Designing a minibinder for a bacterial Ig-like domain-containing protein from Cystobacterineae

Target sequence: MRLTLSLMALTTLLVACGEVEVSLSTDATAYRPGDTVQLELRNEGTREVGYNLCDVRLDRREDAGWSHTPHLGENEACLAIQYSLKAGARAHGSLRLPSELAAGEYRVTHDVDTRETDSEGRAVQEPVSSNPFLIEQ

Starting binder sequence: GGKEVWFINLPPEVREEARRYFEERGYRVEFRESPRIVYLLTPKEVARLSPEELKEARRRRFEEADRELEAHERQ

Modelled complex:
């Protein structure tokens, strides 16, 4: 029995495990309250991942880090579905900024589904944050 | 090949309803558990609506999901 069969099996396993590498960007670096931010999520890794760019967090820079800023109204919700993003692909989404949003430095974060499952049967997620941007009056 | 839909955190009591709706329309249906907080219907809707209103609201969300999935496929 040749060692080459073991190497091929190992190589196949490594490809199947792949790497998760994602980036998120905005279409500008400054906005006003009420503007719509265009988002681009890029899958730069070798594995397919899951996403839904409706489901993002808007965070404001504070002295000690970032704090969540609500952006959806009380009766707004994202569809409980997930899209697939193939390796090397990109996806687009948008985020309408609140009309009464404080000036400051912000970023958007999305928890990308790695399509791995933890020991409790839950999705393993990889957070990705956008470039920072300014909100100006 | 074929169409696919992934539902996130869909309550067990509605999964068979979703499966029937989407399989009839040619989808393979997947269910996934996630620490994300996402809803087919919001907790306020679930608390306020009658059983008949809930059924109709779920139907509208399924129709919306179908449209979004078809639009996404055209990208």
């Amino acid at each position: 029995m040749r060692l080459t069969l073991s190497l091929m099996a190992l190589t196949t396993l490594l490809v199947a495990c792949g790497e998760v590498e994602v980036s998120l960007s905005t279409d500008a670096t400054a906005y006003r309250p009420g503007d719509t931010v265009q988002l681009e999520l890029r899958n730069e890794g070798t594995r397919e991942v899951g996403y839904n760019l409706c489901d993002v967090r808007l965070d404001r820079r504070e002295d000690a880090g970032w704090s969540h800023t609500p952006h959806l109204g009380e009766n707004e919700a994202c569809l409980a579905i997930q899209y697939s993003l193939k390796a090397g692909a990109r996806a687009h989404g948008s985020l309408r900024l609140p009309s009464e949003l404080a000036a400051g430095e912000y970023r958007v974060t999305h928890d990308v589904d790695t399509r791995e499952t933890d020991s409790e049967g839950r999705a393993v997620q990889e957070p990705v944050s956008s470039n920072p941007f300014l909100i100006e009056q | 090949g074929g169409k696919e839909v992934w539902f996130i955190n869909l309550p067990p009591e509605v999964r068979e309803e979703a499966r029937r709706y989407f399989e009839e329309r040619g989808y393979r249906v997947e269910f996934r558990e996630s620490p994300r907080i996402v809803y087919l219907l919001t907790p306020k809707e679930v608390a306020r609506l009658s059983p008949e209103e809930l059924k109709e609201a779920r139907r509208r969300r399924f129709e919306e999901a179908d449209r979004e999935l078809e639009a996404h496929e055209r990208q």

All structures and binding changes described here come from computer predictions of each variant, and none has been measured.

The starting design is the current lead, and its loop residue P35 rests against the target's Q125. What happens to predicted binding when the binder carries P35H? It probably stays level. The histidine lies against the target's R122 instead, and the binder's S34 loses its hydrogen bond to Q125. The gain and losses may roughly cancel, and the edit is not kept.

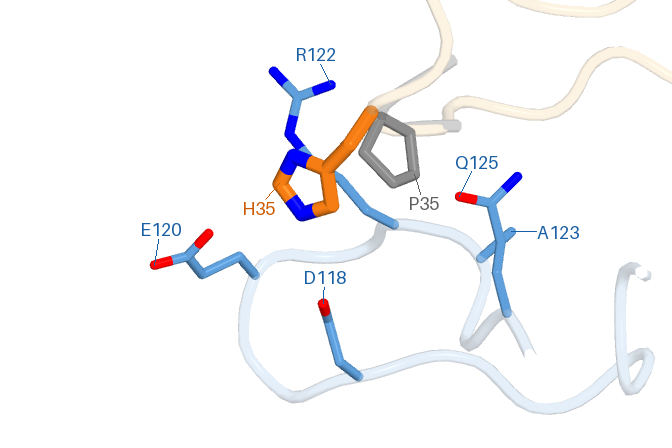
P35H near the target's R122 and Q125, with the old side chain in gray, the new one in orange and target residues in blue. In every panel, a dashed line is a polar contact in that particular model; only those that persist from model to model count as bonds in the text.

In the binder's third helix, L69 lies against the target's I81 and Y83. Does L69K reduce the binder's predicted affinity? Yes, affinity seems to decrease, so leucine stays. Lysine reaches the same residues, while the binder's R36 loses some contact with the target's D55. A positive charge may sit poorly beside this largely nonpolar patch.

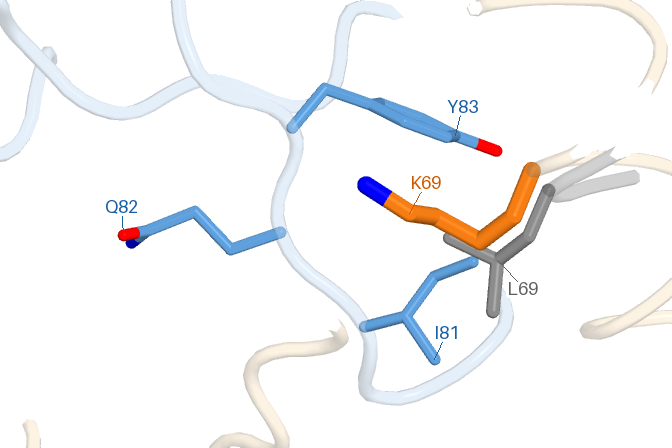
L69K beside the target's I81 and Y83.

R32, in the binder's second strand, forms a salt bridge with the target's D113, hydrogen-bonds to T117 and the backbone of E116, and touches A123 and the like-charged R115. True or false: the R32E variant is predicted to bind less tightly than the current lead. True, far less tightly, and it is discarded. The variant cannot be placed on the target with any confidence, so its contacts are unknown. Glutamate probably repels D113, and it cannot donate the hydrogen bonds that arginine does.

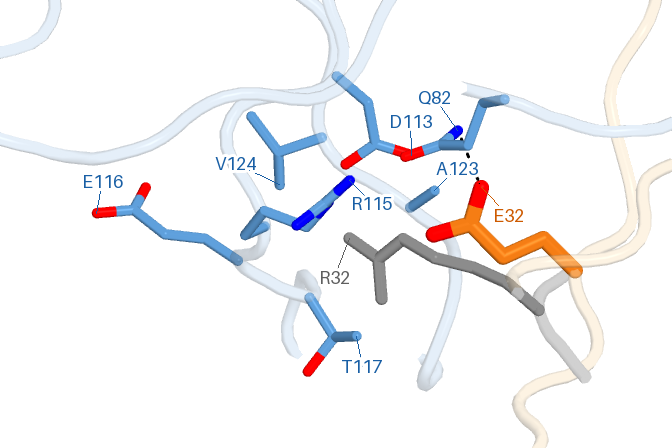
R32E with the target's D113, R115, E116 and T117.

The binder's loop residue S34 hydrogen-bonds to the target's Q125. Hypothetically, would S34H make binding worse or better? Worse, by prediction, and serine stays. Histidine hydrogen-bonds to the target's Q82 and D113 as well as Q125, but the binder's R32 loses some contact with the target's D113, as R36 does with D55. The larger ring may disturb its neighbors enough to outweigh the added bonds.

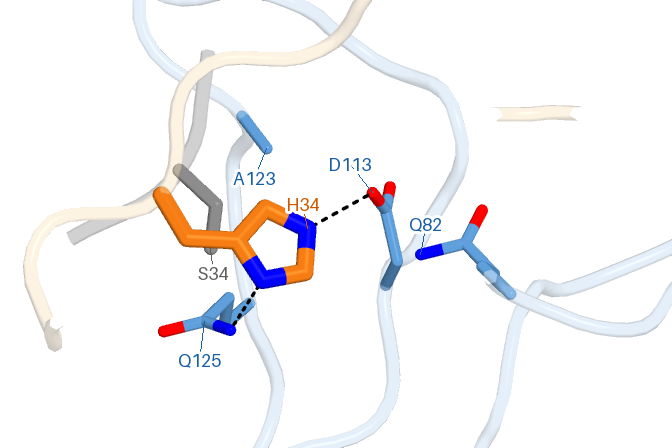
S34H among the target's Q82, D113 and Q125.

The next trial puts asparagine in place of that same serine, the partner of the target's Q125. Is S34N beneficial, detrimental or neutral? Detrimental to predicted binding, so it is dropped. Asparagine touches Q125 without hydrogen-bonding to it. Since both larger polar residues do worse, the position seems to suit serine's small size.

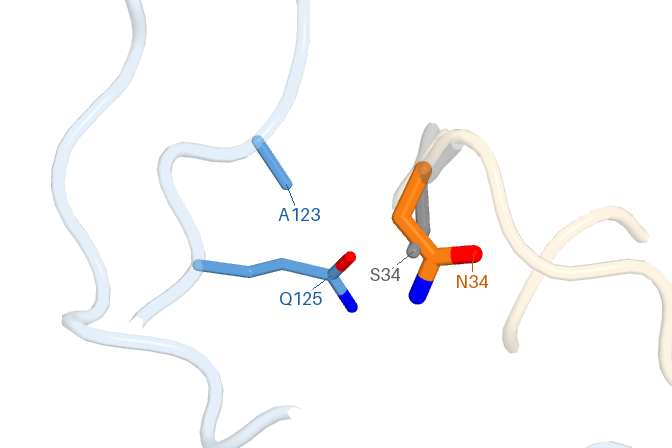
S34N near the target's A123 and Q125.

Farther along the binder's loop, V38 touches the target's A80. True or false: V38Y makes the design a weaker binder. False; its predicted binding barely shifts, and the current lead stands. Tyrosine keeps the A80 contact, reaches the target's N52 and hydrogen-bonds to its D55. There appears to be room for a large side chain, though the extra contacts bring no evident gain.

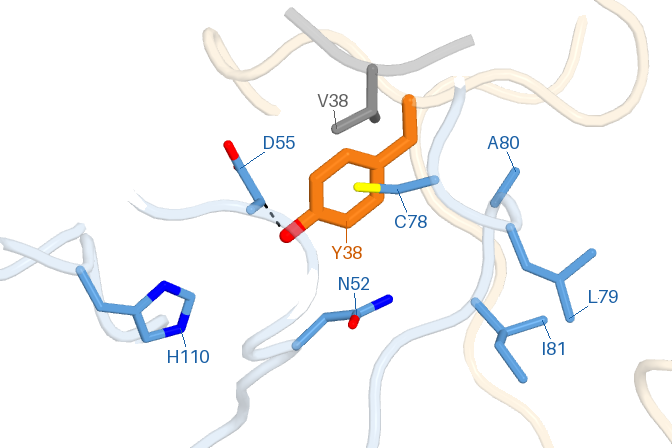
V38Y with the target's N52, D55 and A80.

H72, in the binder's third helix, hydrogen-bonds to the target's Y51 and leans on its Y83. What happens to predicted binding with H72R? It probably holds steady, and histidine is retained. Arginine makes the same contacts, which suggests that either flat, nitrogen-bearing group can serve these tyrosines.

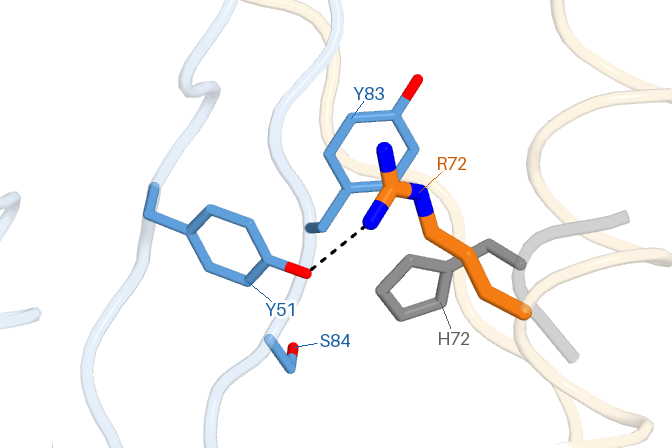
H72R beside the target's Y51 and Y83.

In the same helix, the binder's A65 touches the target's I81. Does A65V reduce affinity? No, predicted affinity increases, and this variant becomes the current lead. Valine meets the target's L79 as well as I81, probably filling nonpolar space that alanine leaves open. Elsewhere, the binder's I8 gains contact with the target's I81 and its E68 hydrogen-bonds to the target's Y83, while its R32 and R36 lose some contact with D113 and Q125, respectively.

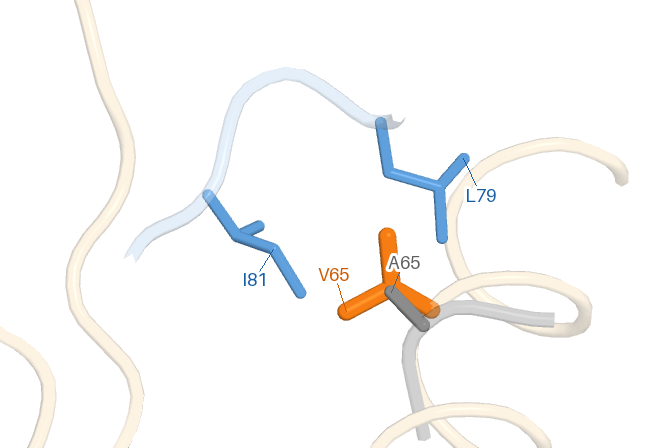
A65V against the target's L79 and I81.

The next trial combines G1D+I8W+R32V+E33F. The binder's G1 has no lasting contact, its first-strand residue I8 pairs backbones with the target's A80 and touches I81 and Q82, its R32 holds the site around the target's D113, and its loop residue E33 pairs backbones with the target's A123. True or false: this variant is predicted to bind less tightly than the current lead. True, by a wide margin, and none of the edits is kept. The binder's D1 makes no lasting contact, and W8 and F33 preserve the old ones, but V32 only grazes the target's Q82, D113 and A123. The binder's E4 and P35 also lose their hold on the target's S84 and Q125. Losing arginine's salt bridge and hydrogen bonds is the likeliest cause, although this trial cannot separate the edits.

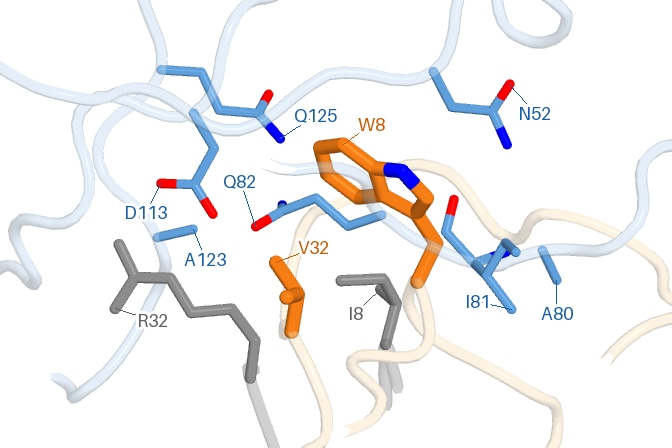
I8W and R32V with the target's A80, I81, Q82, D113 and A123.

In the current lead, the binder's L69 touches only the target's Y83. Would L69E make predicted binding worse or better? Neither, and leucine remains. Glutamate keeps the Y83 contact, so the position does not seem to demand a nonpolar residue. The earlier result with lysine may reflect its positive charge or the different lead it was tried on; the contacts do not settle this.

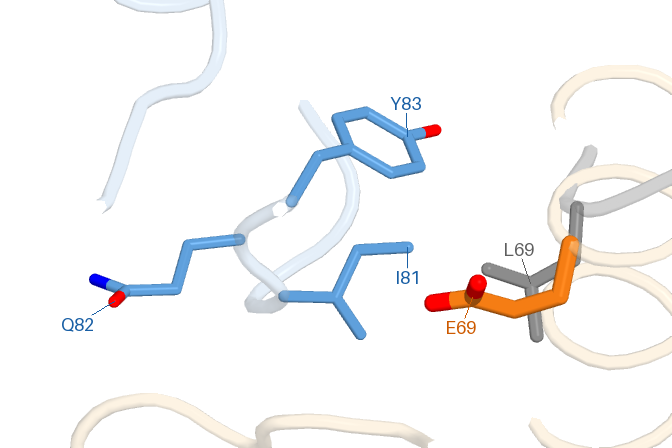
L69E near the target's I81 and Y83.

The binder's loop residue R36 forms a salt bridge with the target's D55. Is R36S beneficial, detrimental or neutral? Neutral in the prediction, and it is not carried forward. Serine gives up the bridge but hydrogen-bonds to the target's Q125, and the binder's R32 regains close contact with the target's D113. These changes may compensate, or the bridge may contribute little.

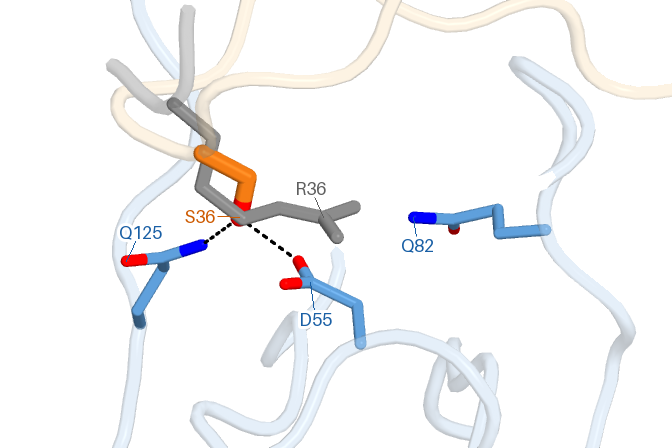
R36S with the target's D55 and Q125.

The binder's H72 now touches the target's Y51 and Y83 and still hydrogen-bonds to Y51. True or false: H72V weakens binding. True, predicted binding becomes weaker, and histidine stays. Valine touches Y83 but loses Y51 altogether. Since arginine keeps the hydrogen bond and is tolerated, this position probably needs enough reach and polarity to engage Y51.

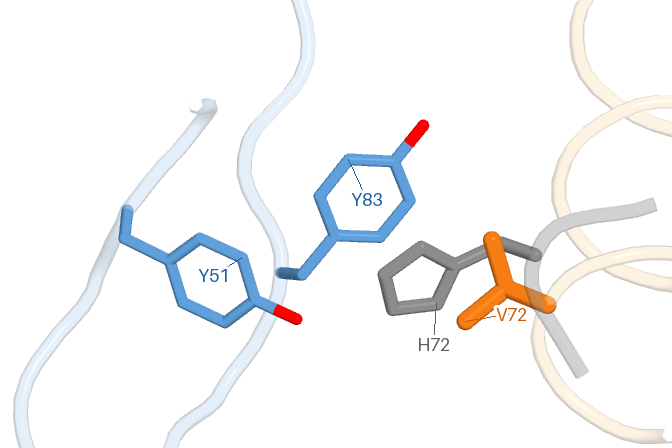
H72V near the target's Y51 and Y83.

The binder's R32 still bridges to the target's D113 and hydrogen-bonds to T117 and the E116 backbone. What happens to predicted binding with R32A? It deteriorates sharply, and the edit is rejected. Alanine makes only faint contact with D113. Because no opposing charge is introduced, the loss of arginine's own interactions appears sufficient to do the damage, which also fits the glutamate and valine variants.

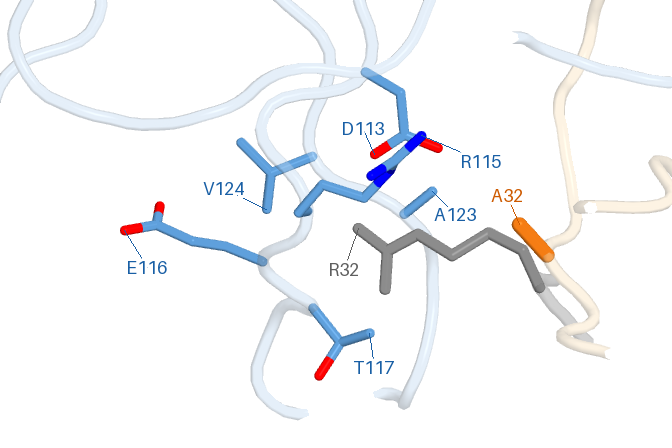
R32A with the target's D113, R115, E116 and T117.

Another trial combines E4S+W6Y+P11S+L69A. In the binder's first strand, E4 hydrogen-bonds to the target's S84 and sits near its like-charged E48, while W6 pairs backbones with the target's Q82, touches R115 and also hydrogen-bonds to S84. The binder's P11 has no lasting contact, and its L69 touches the target's Y83. Do these edits reduce predicted affinity? Yes, greatly, and all are dropped. The binder's S4, S11 and A69 make no lasting contacts, and Y6 merely touches Q82, without the backbone bond. Its I8 and R32 also lose contact with the target's I81 and R115. A loosened strand pairing could explain the decline, but no single edit can be blamed.

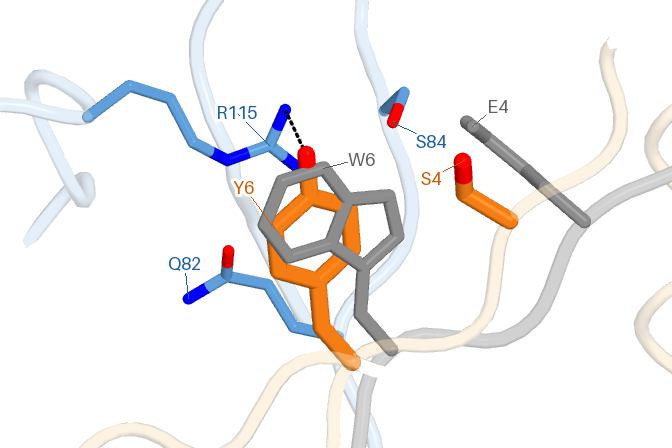
W6Y and E4S with the target's Q82, S84 and R115.

The binder's I8 shares a backbone hydrogen bond with the target's A80 and nestles against A80, I81 and Q82. True or false: the I8L variant binds less tightly than the current lead. False; it is predicted to bind more tightly and becomes the current lead, with A65V retained. Leucine has the same partners, while the binder's R32 and R36 regain close contact with the target's D113 and Q125. Its different branching may seat the strand better, but the contacts offer no clear explanation.

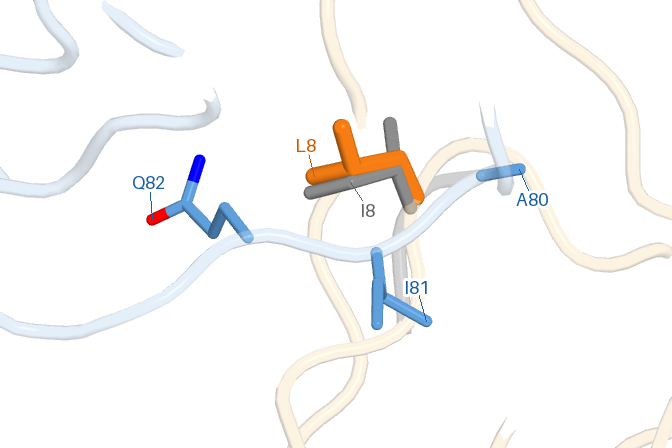
I8L against the target's A80, I81 and Q82.

The binder's E33 touches the target's R122 and pairs backbones with its A123. Would E33W make predicted binding worse or better? Neither, so it is left out. Tryptophan preserves both interactions. The backbone bond needs no particular side chain, which may be why such different residues fare alike.

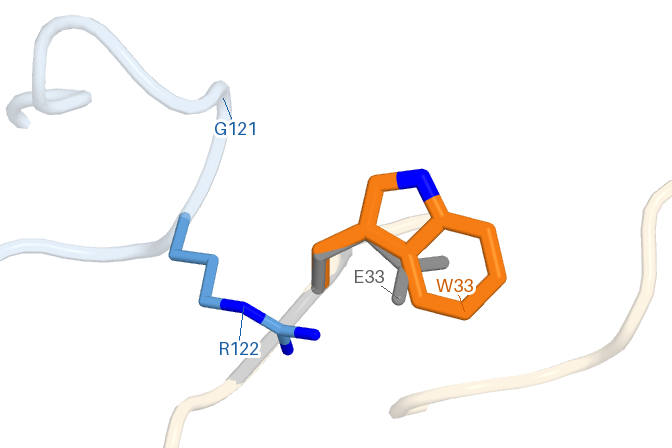
E33W beside the target's G121 and R122.

E64, in the binder's third helix, lies against the target's L79. Is E64M beneficial, detrimental or neutral? It is predicted to be neutral, and glutamate stays. Methionine touches L79 and nothing new, so glutamate's own carbon chain may already supply the useful contact.

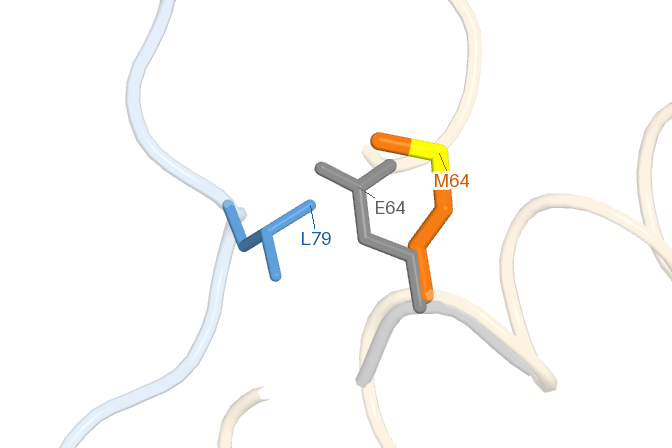
E64M beside the target's L79.

The next trial makes E33R+I37P+V38M+Y39N, all in the binder's loop. E33 meets the target's R122 and A123, I37 has no lasting contact, V38 touches the target's A80 and Y39 just brushes it. True or false: these edits weaken binding. False, predicted binding becomes stronger, and all are carried forward. The binder's R33 keeps the old contacts and adds a hydrogen bond to the backbone of the target's E120, while M38 reaches the target's D55 as well as A80. The binder's P37 makes no lasting contact, N39 still only brushes A80, and R32 loses some contact with the target's D113. The new contacts may help, and proline may stiffen the loop, but the credit belongs to the set as a whole.

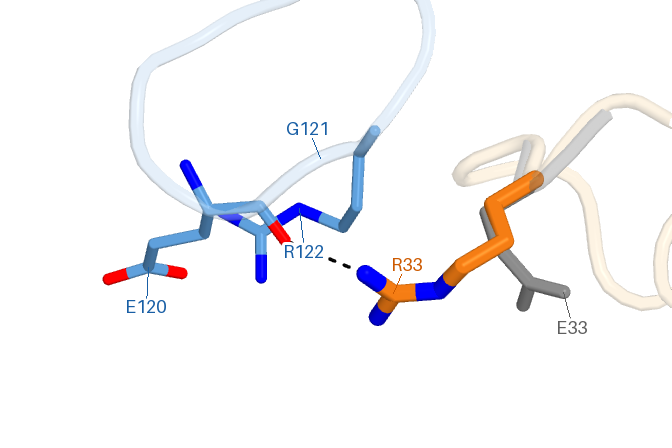
E33R with the target's E120, G121 and R122.

This is the best design overall. It carries I8L+E33R+I37P+V38M+Y39N+A65V, has a confidently modelled interface and is predicted to bind far better than the starting design.

Final binder sequence: GGKEVWFLNLPPEVREEARRYFEERGYRVEFRRSPRPMNLLTPKEVARLSPEELKEARRRRFEEVDRELEAHERQ

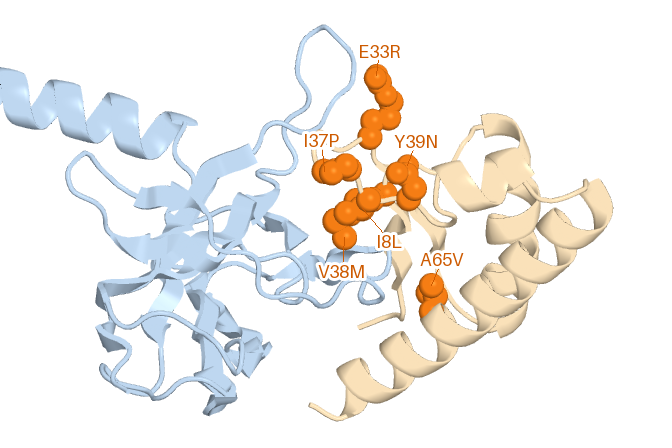
The whole final complex, with the target in pale blue, the binder in pale orange and side chains that differ from the start as orange spheres.

For this target, the predictions favor arginine at binder position 32 above all, engaging the target's D113, T117 and E116 backbone. They also favor a binder strand paired with the target's A80 and Q82, with leucine at position 8 and, on less direct evidence, W6 and E4 kept beside the target's S84. On the binder's helix, they favor valine over alanine at position 65, against the target's L79 and I81, and a hydrogen-bonding residue such as histidine or arginine at position 72, reaching the target's Y51.

In the binder's loop, the predictions favor a small serine at position 34 facing the target's Q125, and R33, P37, M38 and N39 as a group. Binder positions 33, 35, 36, 38 and 64 each tolerate the single edit tried. The changes to avoid are replacing R32, enlarging S34, putting lysine at position 69 and giving up the bond from position 72 to Y51. Added contacts alone do not ensure better predicted binding.